Researcher: The surface for our nanobody to cover is a group of helices beside a strand and a short loop, on 6-pyruvoyl tetrahydrobiopterin synthase from Desulfurococcaceae. Numbering is sequential along each chain, not by an antibody scheme.

Target: MVNVMKFRDCVGGFYFNSAHYTPVGGSLLLHGHTFSVEVCVSGSLDVSSYWVVDFLKLKELIEGLVKSLDYSLLIPASDLNKVRFEGPFKTRLVSLDCSLITAECLAKYVCDEVSKALVGKGYEFLVKIFEGVDSYVEFVCG

Starting nanobody: QVQLVESGGGLVQPGRSLRLSCAASGYTISGSNSAWYRQAPGKQRELVASIFNAGTTFYADSVKGRFTISRDNGKNTVYLQMNSLKPEDTAVYYCNVGTNKYWGQGTQVTVSS

Folding the sequences together gives this model.
């Protein structure tokens, strides 16, 4: 007899403020968002702890990822030699391996980082990336 | 061209320490995440430790409290201090920068009596 209970454990409330550029009216427009992140882990209960994943461990991971993106310009790695700034400020650039840094790119990036950090037990990961309060992208990996 | 050169591996007795170094050239590590992974024979590559561009860190449960990841931005180098080594830490250790973008060729760590 096999009874397999599966749960989806989620953490949210992670925000970062970043700029990026995406098409608007046929041209790439540099602009910023407050992005927010929700990450879910689906899996079976661990018999000793009676949870799917330790929420504190998951929160620690997501906090580190989010801080790595905060207060930055997010650019495709292929554009590193094409972007220059001049001004009385320091520039914080974060490059990602996507052709454009869309919410979909960010969702994949976070999911990739989480899935590699939390290997084992047949986990499935769901990442939501919000642009502002009313729009989001979901990505499943694992 | 980006190059990552790992060093500091070797054969040690259980309970001893090693310090791995990963020197990067052609890529500035302070603007991206860095990590150490390991792979034992017949097993999947697993994350050991990450250091994010903001300096926060994350560790696998199997090494937490024993291993410390750090970086020196002036030397463009990532380190892994490995204390209280156990036979199950035996693996090839790989440096990764840029979230799976650039990998070193690996350095062998063997822990045995």
């Amino acid at each position: 007899m096999v009874n397999v209970m599966k749960f989806r454990d989620c953490v949210g409330g992670f925000y970062f403020n970043s700029a990026h550029y995406t098409p608007v009216g046929g041209s790439l427009l540099l602009h910023g968002h407050t992005f927010s992140v929700e990450v879910c882990v689906s899996g079976s209960l661990d018999v000793s702890s009676y949870w799917v994943v330790d929420f504190l461990k998951l929160k620690e991971l997501i906090e580190g990822l989010v801080k790595s993106l905060d207060y930055s310009l997010l650019i495709p790695a292929s554009d590193l030699n094409k972007v220059r700034f001049e001004g009385p400020f320091k520039t914080r650039l974060v490059s990602l391996d996507c052709s454009l840094i869309t919410a979909e790119c960010l969702a994949k990036y976070v999911c990739d980082e989480v899935s590699k950090a939390l290997v084992g037990k047949g986990y499935e990961f769901l990442v939501k990336i919000f642009e502002g309060v009313d729009s989001y992208v979901e990505f499943v990996c694992g | 061209q980006v190059q990552l050169v790992e060093s500091g591996g070797g054969l040690v007795q259980p309970g001893r320490s090693l310090r791995l170094s990963c020197a990067a050239s052609g890529y500035t590590i302070s603007g991206s995440n860095s990590a150490w992974y390991r792979q034992a024979p017949g097993k999947q590559r697993e994350l050991v430790a990450s250091i994010f561009n903001a300096g926060t860190t994350f560790y696998a449960d199997s090494v937490k409290g024993r291993f410390t990841i750090s970086r020196d931005n002036g030397k463009n180098t990532v380190y892994l201090q490995m204390n209280s080594l156990k036979p199950e830490d035996t693996a090839v250790y790989y440096c990764n920068v840029g979230t799976n973008k650039y990998w070193g060729q690996g350095t062998q760590v063997t822990v045995s009596s």

Modeller: Every structure and binding outcome here is computed, and none is measured. The starting nanobody, our first incumbent, cannot be placed reliably on the target.

Researcher: Then it has no contacts to go by. Characterise the predicted effect of F52I, in its CDR2.

Modeller: Unfavourable: modelled binding suffers. Placement stays uncertain, so no contact explains why.

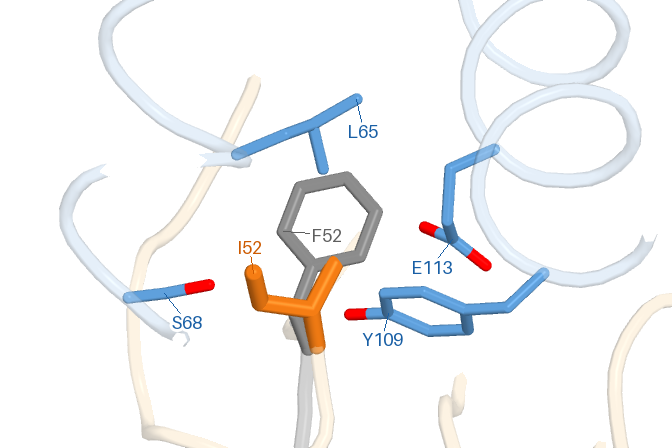
F52I near target L65, S68, Y109 and E113, with the old binder overlaid on the new pose; old side chains are gray, new ones orange and target residues blue. Here and below, any dashes link polar atoms that lie close in one sampled model; the text follows the consensus of the predictions, so the two can differ.

Researcher: Does F58L, also in CDR2, improve predicted binding?

Modeller: No, it makes it worse. The nanobody still has no dependable position from which to read a cause.

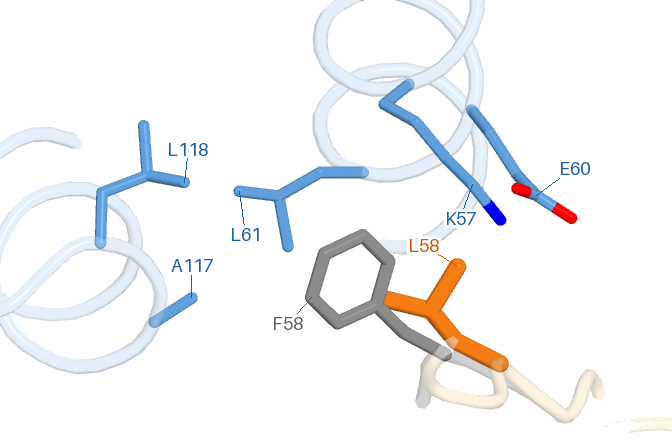
F58L with target K57, E60, L61, A117 and L118.

Researcher: Is predicted binding better after T57N, next door in the binder?

Modeller: No, it's worse. Neither version docks convincingly, so the reason is unknown.

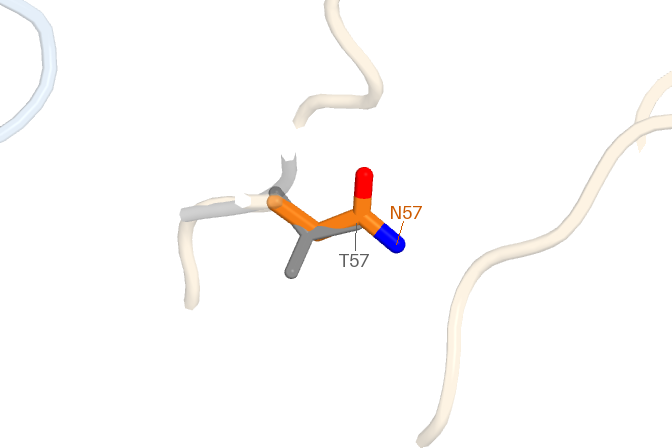
T57N, with the old binder overlaid on the new pose and no target residue near enough to draw.

Researcher: Characterise G31P, at a CDR1 glycine with no established contacts.

Modeller: Strongly favourable: predicted binding improves greatly, and this candidate becomes the incumbent. The nanobody now has a definite position. Its P31 rests against target L80 and forms a backbone-to-backbone hydrogen bond with target S95. Proline restricts the backbone, so it may hold CDR1 in a shape that suits the strand.

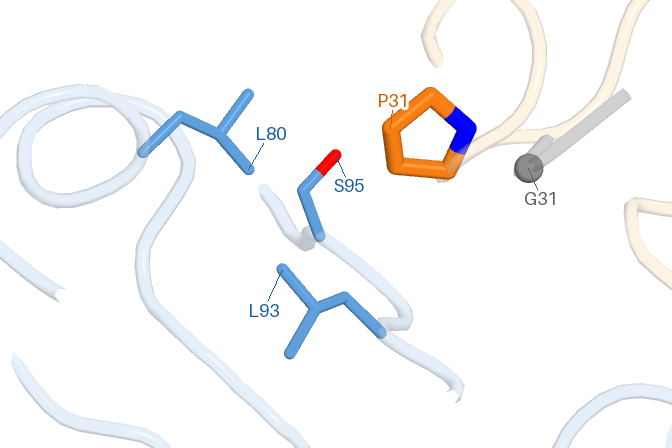
G31P with target L80, L93 and S95.

Researcher: In that incumbent, CDR1's N33 hydrogen-bonds to target Y109 and E113. Does N33K improve binding?

Modeller: No, the prediction is far worse. The pose becomes unreliable. Perhaps this incumbent depends on those hydrogen bonds to stay seated.

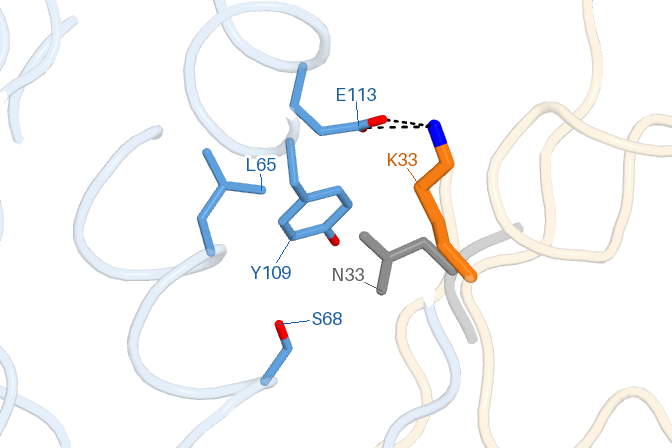
N33K with target L65, S68, Y109 and E113.

Researcher: T99, in CDR3, lies against target Y109 and E113 and hydrogen-bonds to the latter. Is binding better after T99I?

Modeller: No, it's predicted to be much worse, again without a trustworthy placement. Isoleucine has no hydroxyl, and this incumbent may be unable to spare that bond.

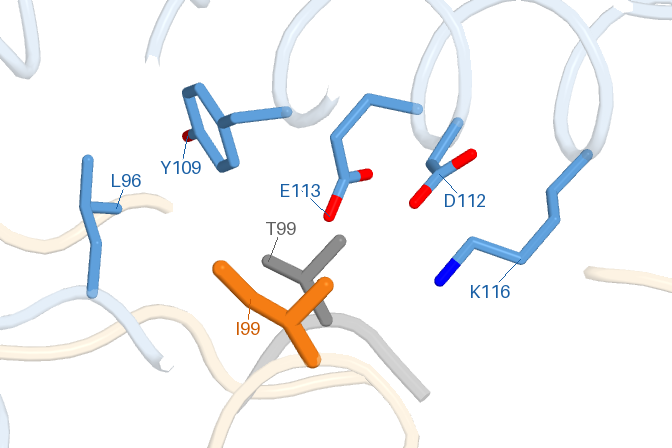
T99I with target L96, Y109, D112, E113 and K116.

Researcher: Characterise N33W, which replaces the asparagine bonded to target Y109 and E113.

Modeller: Very unfavourable: modelled binding suffers badly and the docking turns uncertain. The large ring probably fits poorly there.

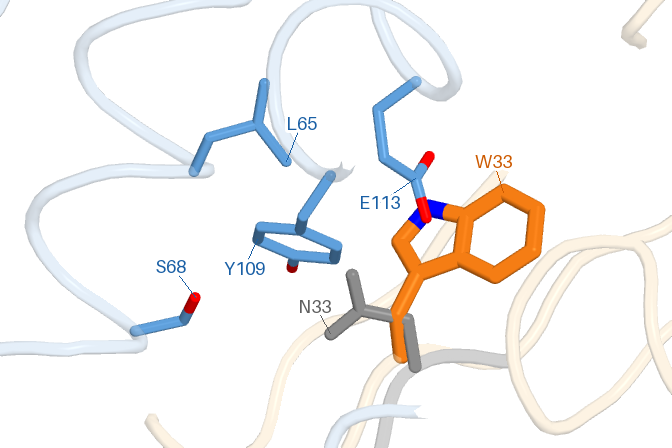
N33W overlaid on the earlier design's pose, with target L65, S68, Y109 and E113.

Researcher: G98, in CDR3, makes no consistent contact. Does G98L improve predicted binding?

Modeller: Yes, and it joins G31P in the incumbent. The leucine nestles against target A77, L96 and D97, probably filling space that glycine leaves empty. CDR1 gains too: binder Y27 meets target L80, and binder Y27 and S32 both hydrogen-bond to target S95.

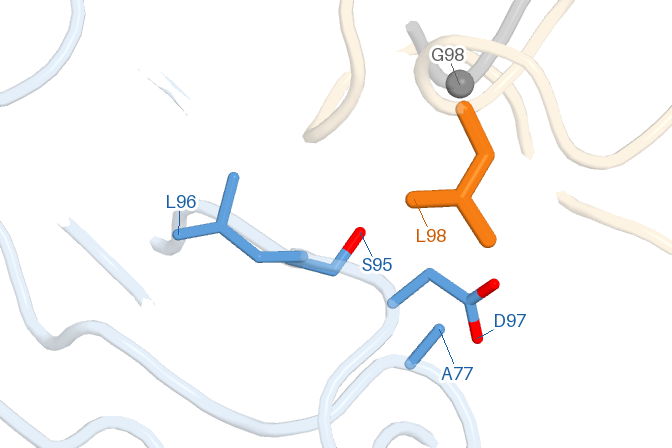
G98L with target A77, S95, L96 and D97.

Researcher: Binder N33 still bonds to target Y109 and E113. Is binding better after N33G?

Modeller: Not better; essentially unchanged in the prediction, so the incumbent stays. Glycine makes no lasting contact, and binder P31 loses its packing against target V94 and S95. CDR2, however, picks up contacts with target G64, S68 and V94. With L98 present, the asparagine's bonds appear dispensable.

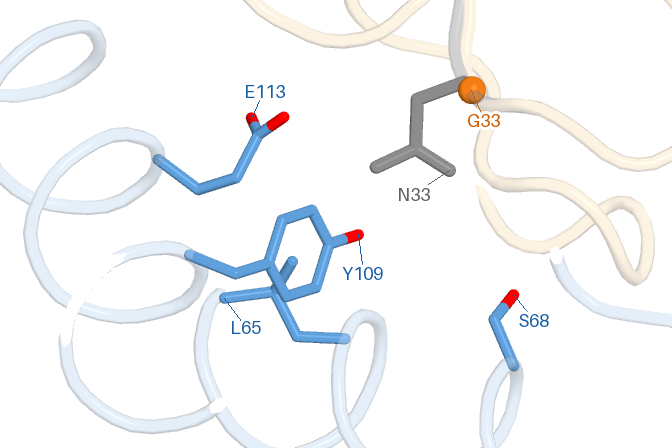
N33G with target L65, S68, Y109 and E113.

Researcher: A54, in CDR2, touches target S68. Characterise A54I.

Modeller: Neutral: predicted binding is about the same, and we keep alanine. Isoleucine reaches target K67 and R92 as well as S68. But binder S32 loses its bond to target S95, and binder T56 loses its hold on target G64 and K67, so gains and losses may cancel.

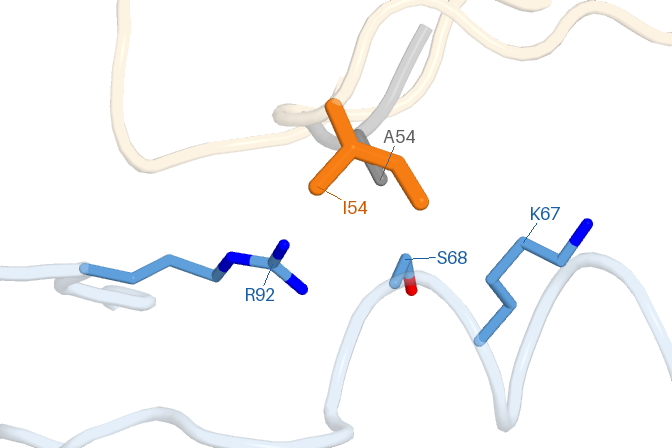
A54I with target K67, S68 and R92.

Researcher: Does S32N improve binding, replacing the CDR1 serine that hydrogen-bonds to target S95?

Modeller: No, it makes modelled binding worse. Asparagine touches target S95 without that bond. Binder Y27 also loses its contact with target L80, and binder P31 its packing against target V94 and S95. The larger side chain seems to nudge the loop off the strand.

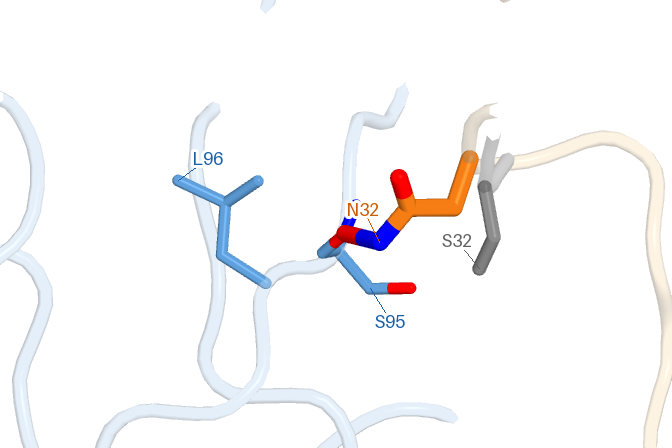
S32N with target S95 and L96.

Researcher: Binder T99 still contacts target Y109 and bonds to E113. Is binding better after T99I, now that L98 is beside it?

Modeller: Not better; roughly unchanged by prediction, so threonine stays. Isoleucine sits against target Y109, D112 and E113, while binder T56 and N100 each lose a contact. The earlier collapse does not recur, which suggests that L98 anchors the loop enough to spare the hydroxyl.

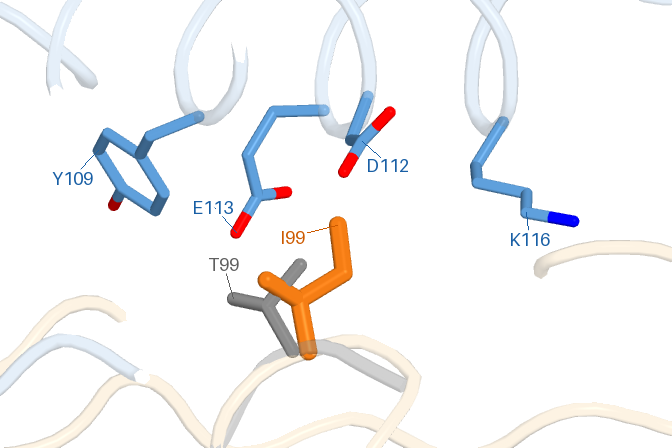
T99I with target Y109, D112, E113 and K116.

Researcher: Characterise N33Y, at the binder asparagine that bonds to target Y109 and E113.

Modeller: Highly unfavourable: predicted binding suffers greatly. The nanobody adopts another pose, with the tyrosine against target G26, S27 and L28 and bonded to that glycine's backbone. As with tryptophan, the original site probably cannot accommodate an aromatic ring.

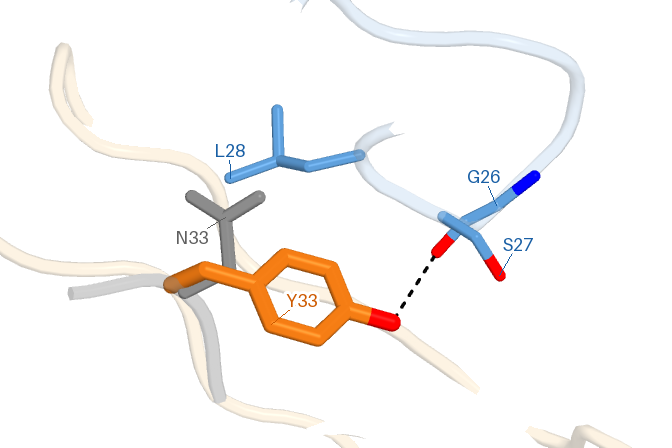
N33Y with target G26, S27 and L28, the old binder overlaid on the new pose.

Researcher: Does N33D improve binding, putting an acid in place of that same amide?

Modeller: No, it's roughly neutral in the model, and is not kept. Aspartate touches and bonds to target Y109, but brings negative charge close to target E113. Binder N53 rearranges its contacts, reaching target R92 and V94, which may offset the repulsion.

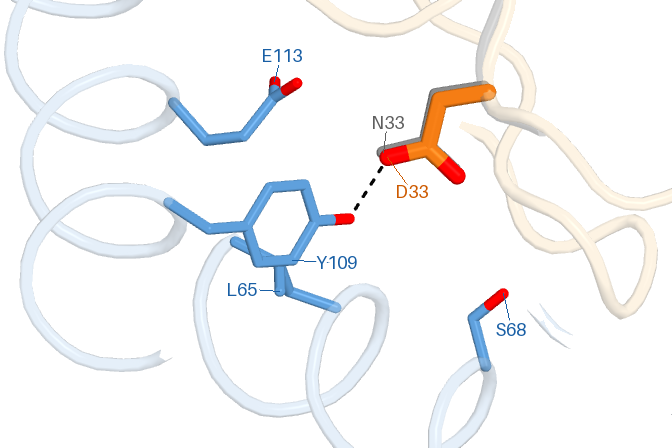
N33D with target L65, S68, Y109 and E113.

Researcher: Is binding better after N33K in the incumbent carrying L98, again replacing the partner of target Y109 and E113?

Modeller: Better, yes, as predicted, and this is the new incumbent. Lysine lies along target E113 and forms a salt bridge with it. Binder N100 gains a hydrogen bond to target D112, though CDR2 loses contacts with target G64 and K67. Only G98L separates this candidate from the earlier lysine one, so the charge pair probably pays off only once the leucine steadies the pose.

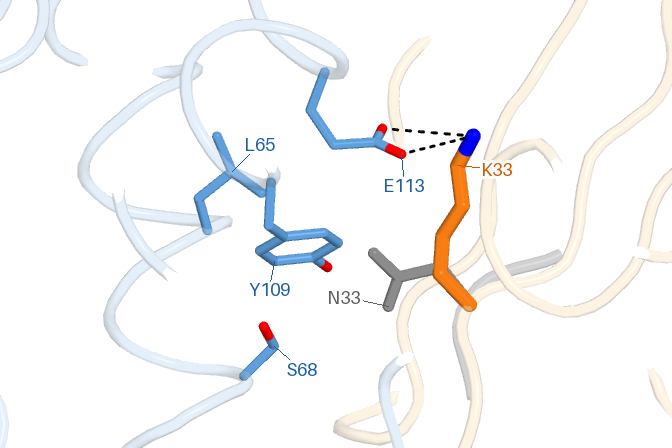
N33K with target L65, S68, Y109 and E113.

Researcher: F58, in CDR2, now rests on target L61 and A117. Characterise F58T.

Modeller: Sharply unfavourable: computed binding suffers heavily. Threonine makes no stable contact, binder L47 loses target A117, and binder N53 no longer presses against target S68. This hydrophobic patch seems to need a large side chain. Leucine also did worse here, though without a reliable pose.

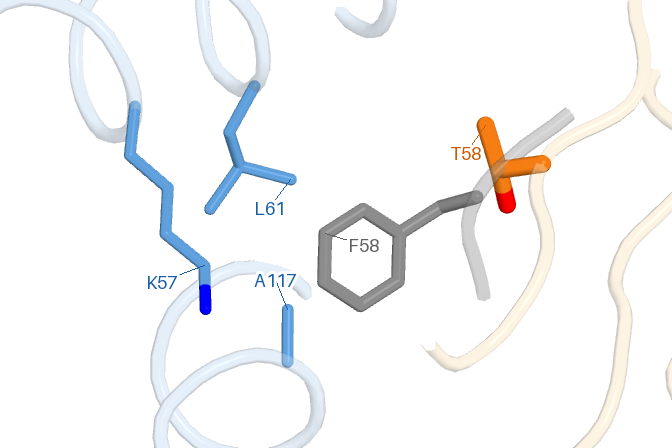
F58T with target K57, L61 and A117.

Researcher: Does T99S improve binding, where the binder's threonine touches target Y109 and E113 and bonds to the latter?

Modeller: No, it makes predicted binding far worse. Serine bonds to target E113 and K116 but gives up the packing. Binder K33 ends up near the like charge of target K116, binder Y37 loses contact with that residue, and binder N100 loses its bond to target D112. Since isoleucine was tolerated alongside L98, a branched side chain may matter more here than the hydroxyl, although that comparison lacked K33.

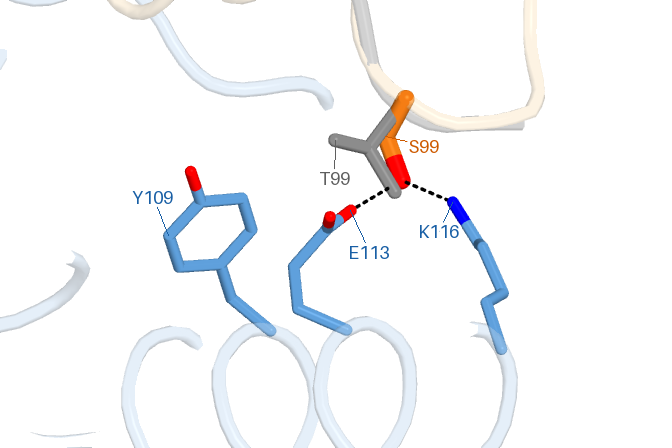
T99S with target Y109, E113 and K116.

Researcher: Which design comes out best overall?

Modeller: The one carrying G31P, N33K and G98L. It has a confidently modelled interface and is predicted to bind far better than the start.

Final nanobody: QVQLVESGGGLVQPGRSLRLSCAASGYTISPSKSAWYRQAPGKQRELVASIFNAGTTFYADSVKGRFTISRDNGKNTVYLQMNSLKPEDTAVYYCNVLTNKYWGQGTQVTVSS

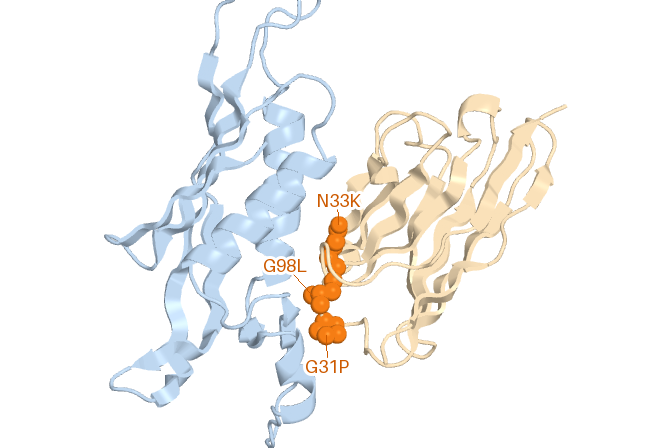
The whole final complex, with the target pale blue, the binder pale orange and side chains that differ from the start as orange spheres.

Researcher: What does this target want from a binder?

Modeller: The predictions favour a firm CDR1 along the strand: binder P31 pairs its backbone with target S95, and binder Y27 and the small S32 add hydrogen bonds to it. In CDR3 they favour hydrophobic L98 against target A77, L96 and D97, and branched T99 against target Y109 and E113. With L98 in place, they favour a positive charge at binder position 33, facing target E113.

On the helices, they favour the large aromatic of binder F58 over target L61 and A117. Binder F52 covers target L65 and S68, and framework Y37 and L47 lean on target K116. Binder D61 and K101 form salt bridges with target K57 and D97 respectively, though no candidate tests those pairs.

In the binder, the predictions argue against aromatics at 33, asparagine at 32, and smaller side chains at 58 or 99. Extra bulk at 54 brings no predicted gain. They also caution against dismissing a mutation after one attempt, since its effect can change once another part of the interface is anchored.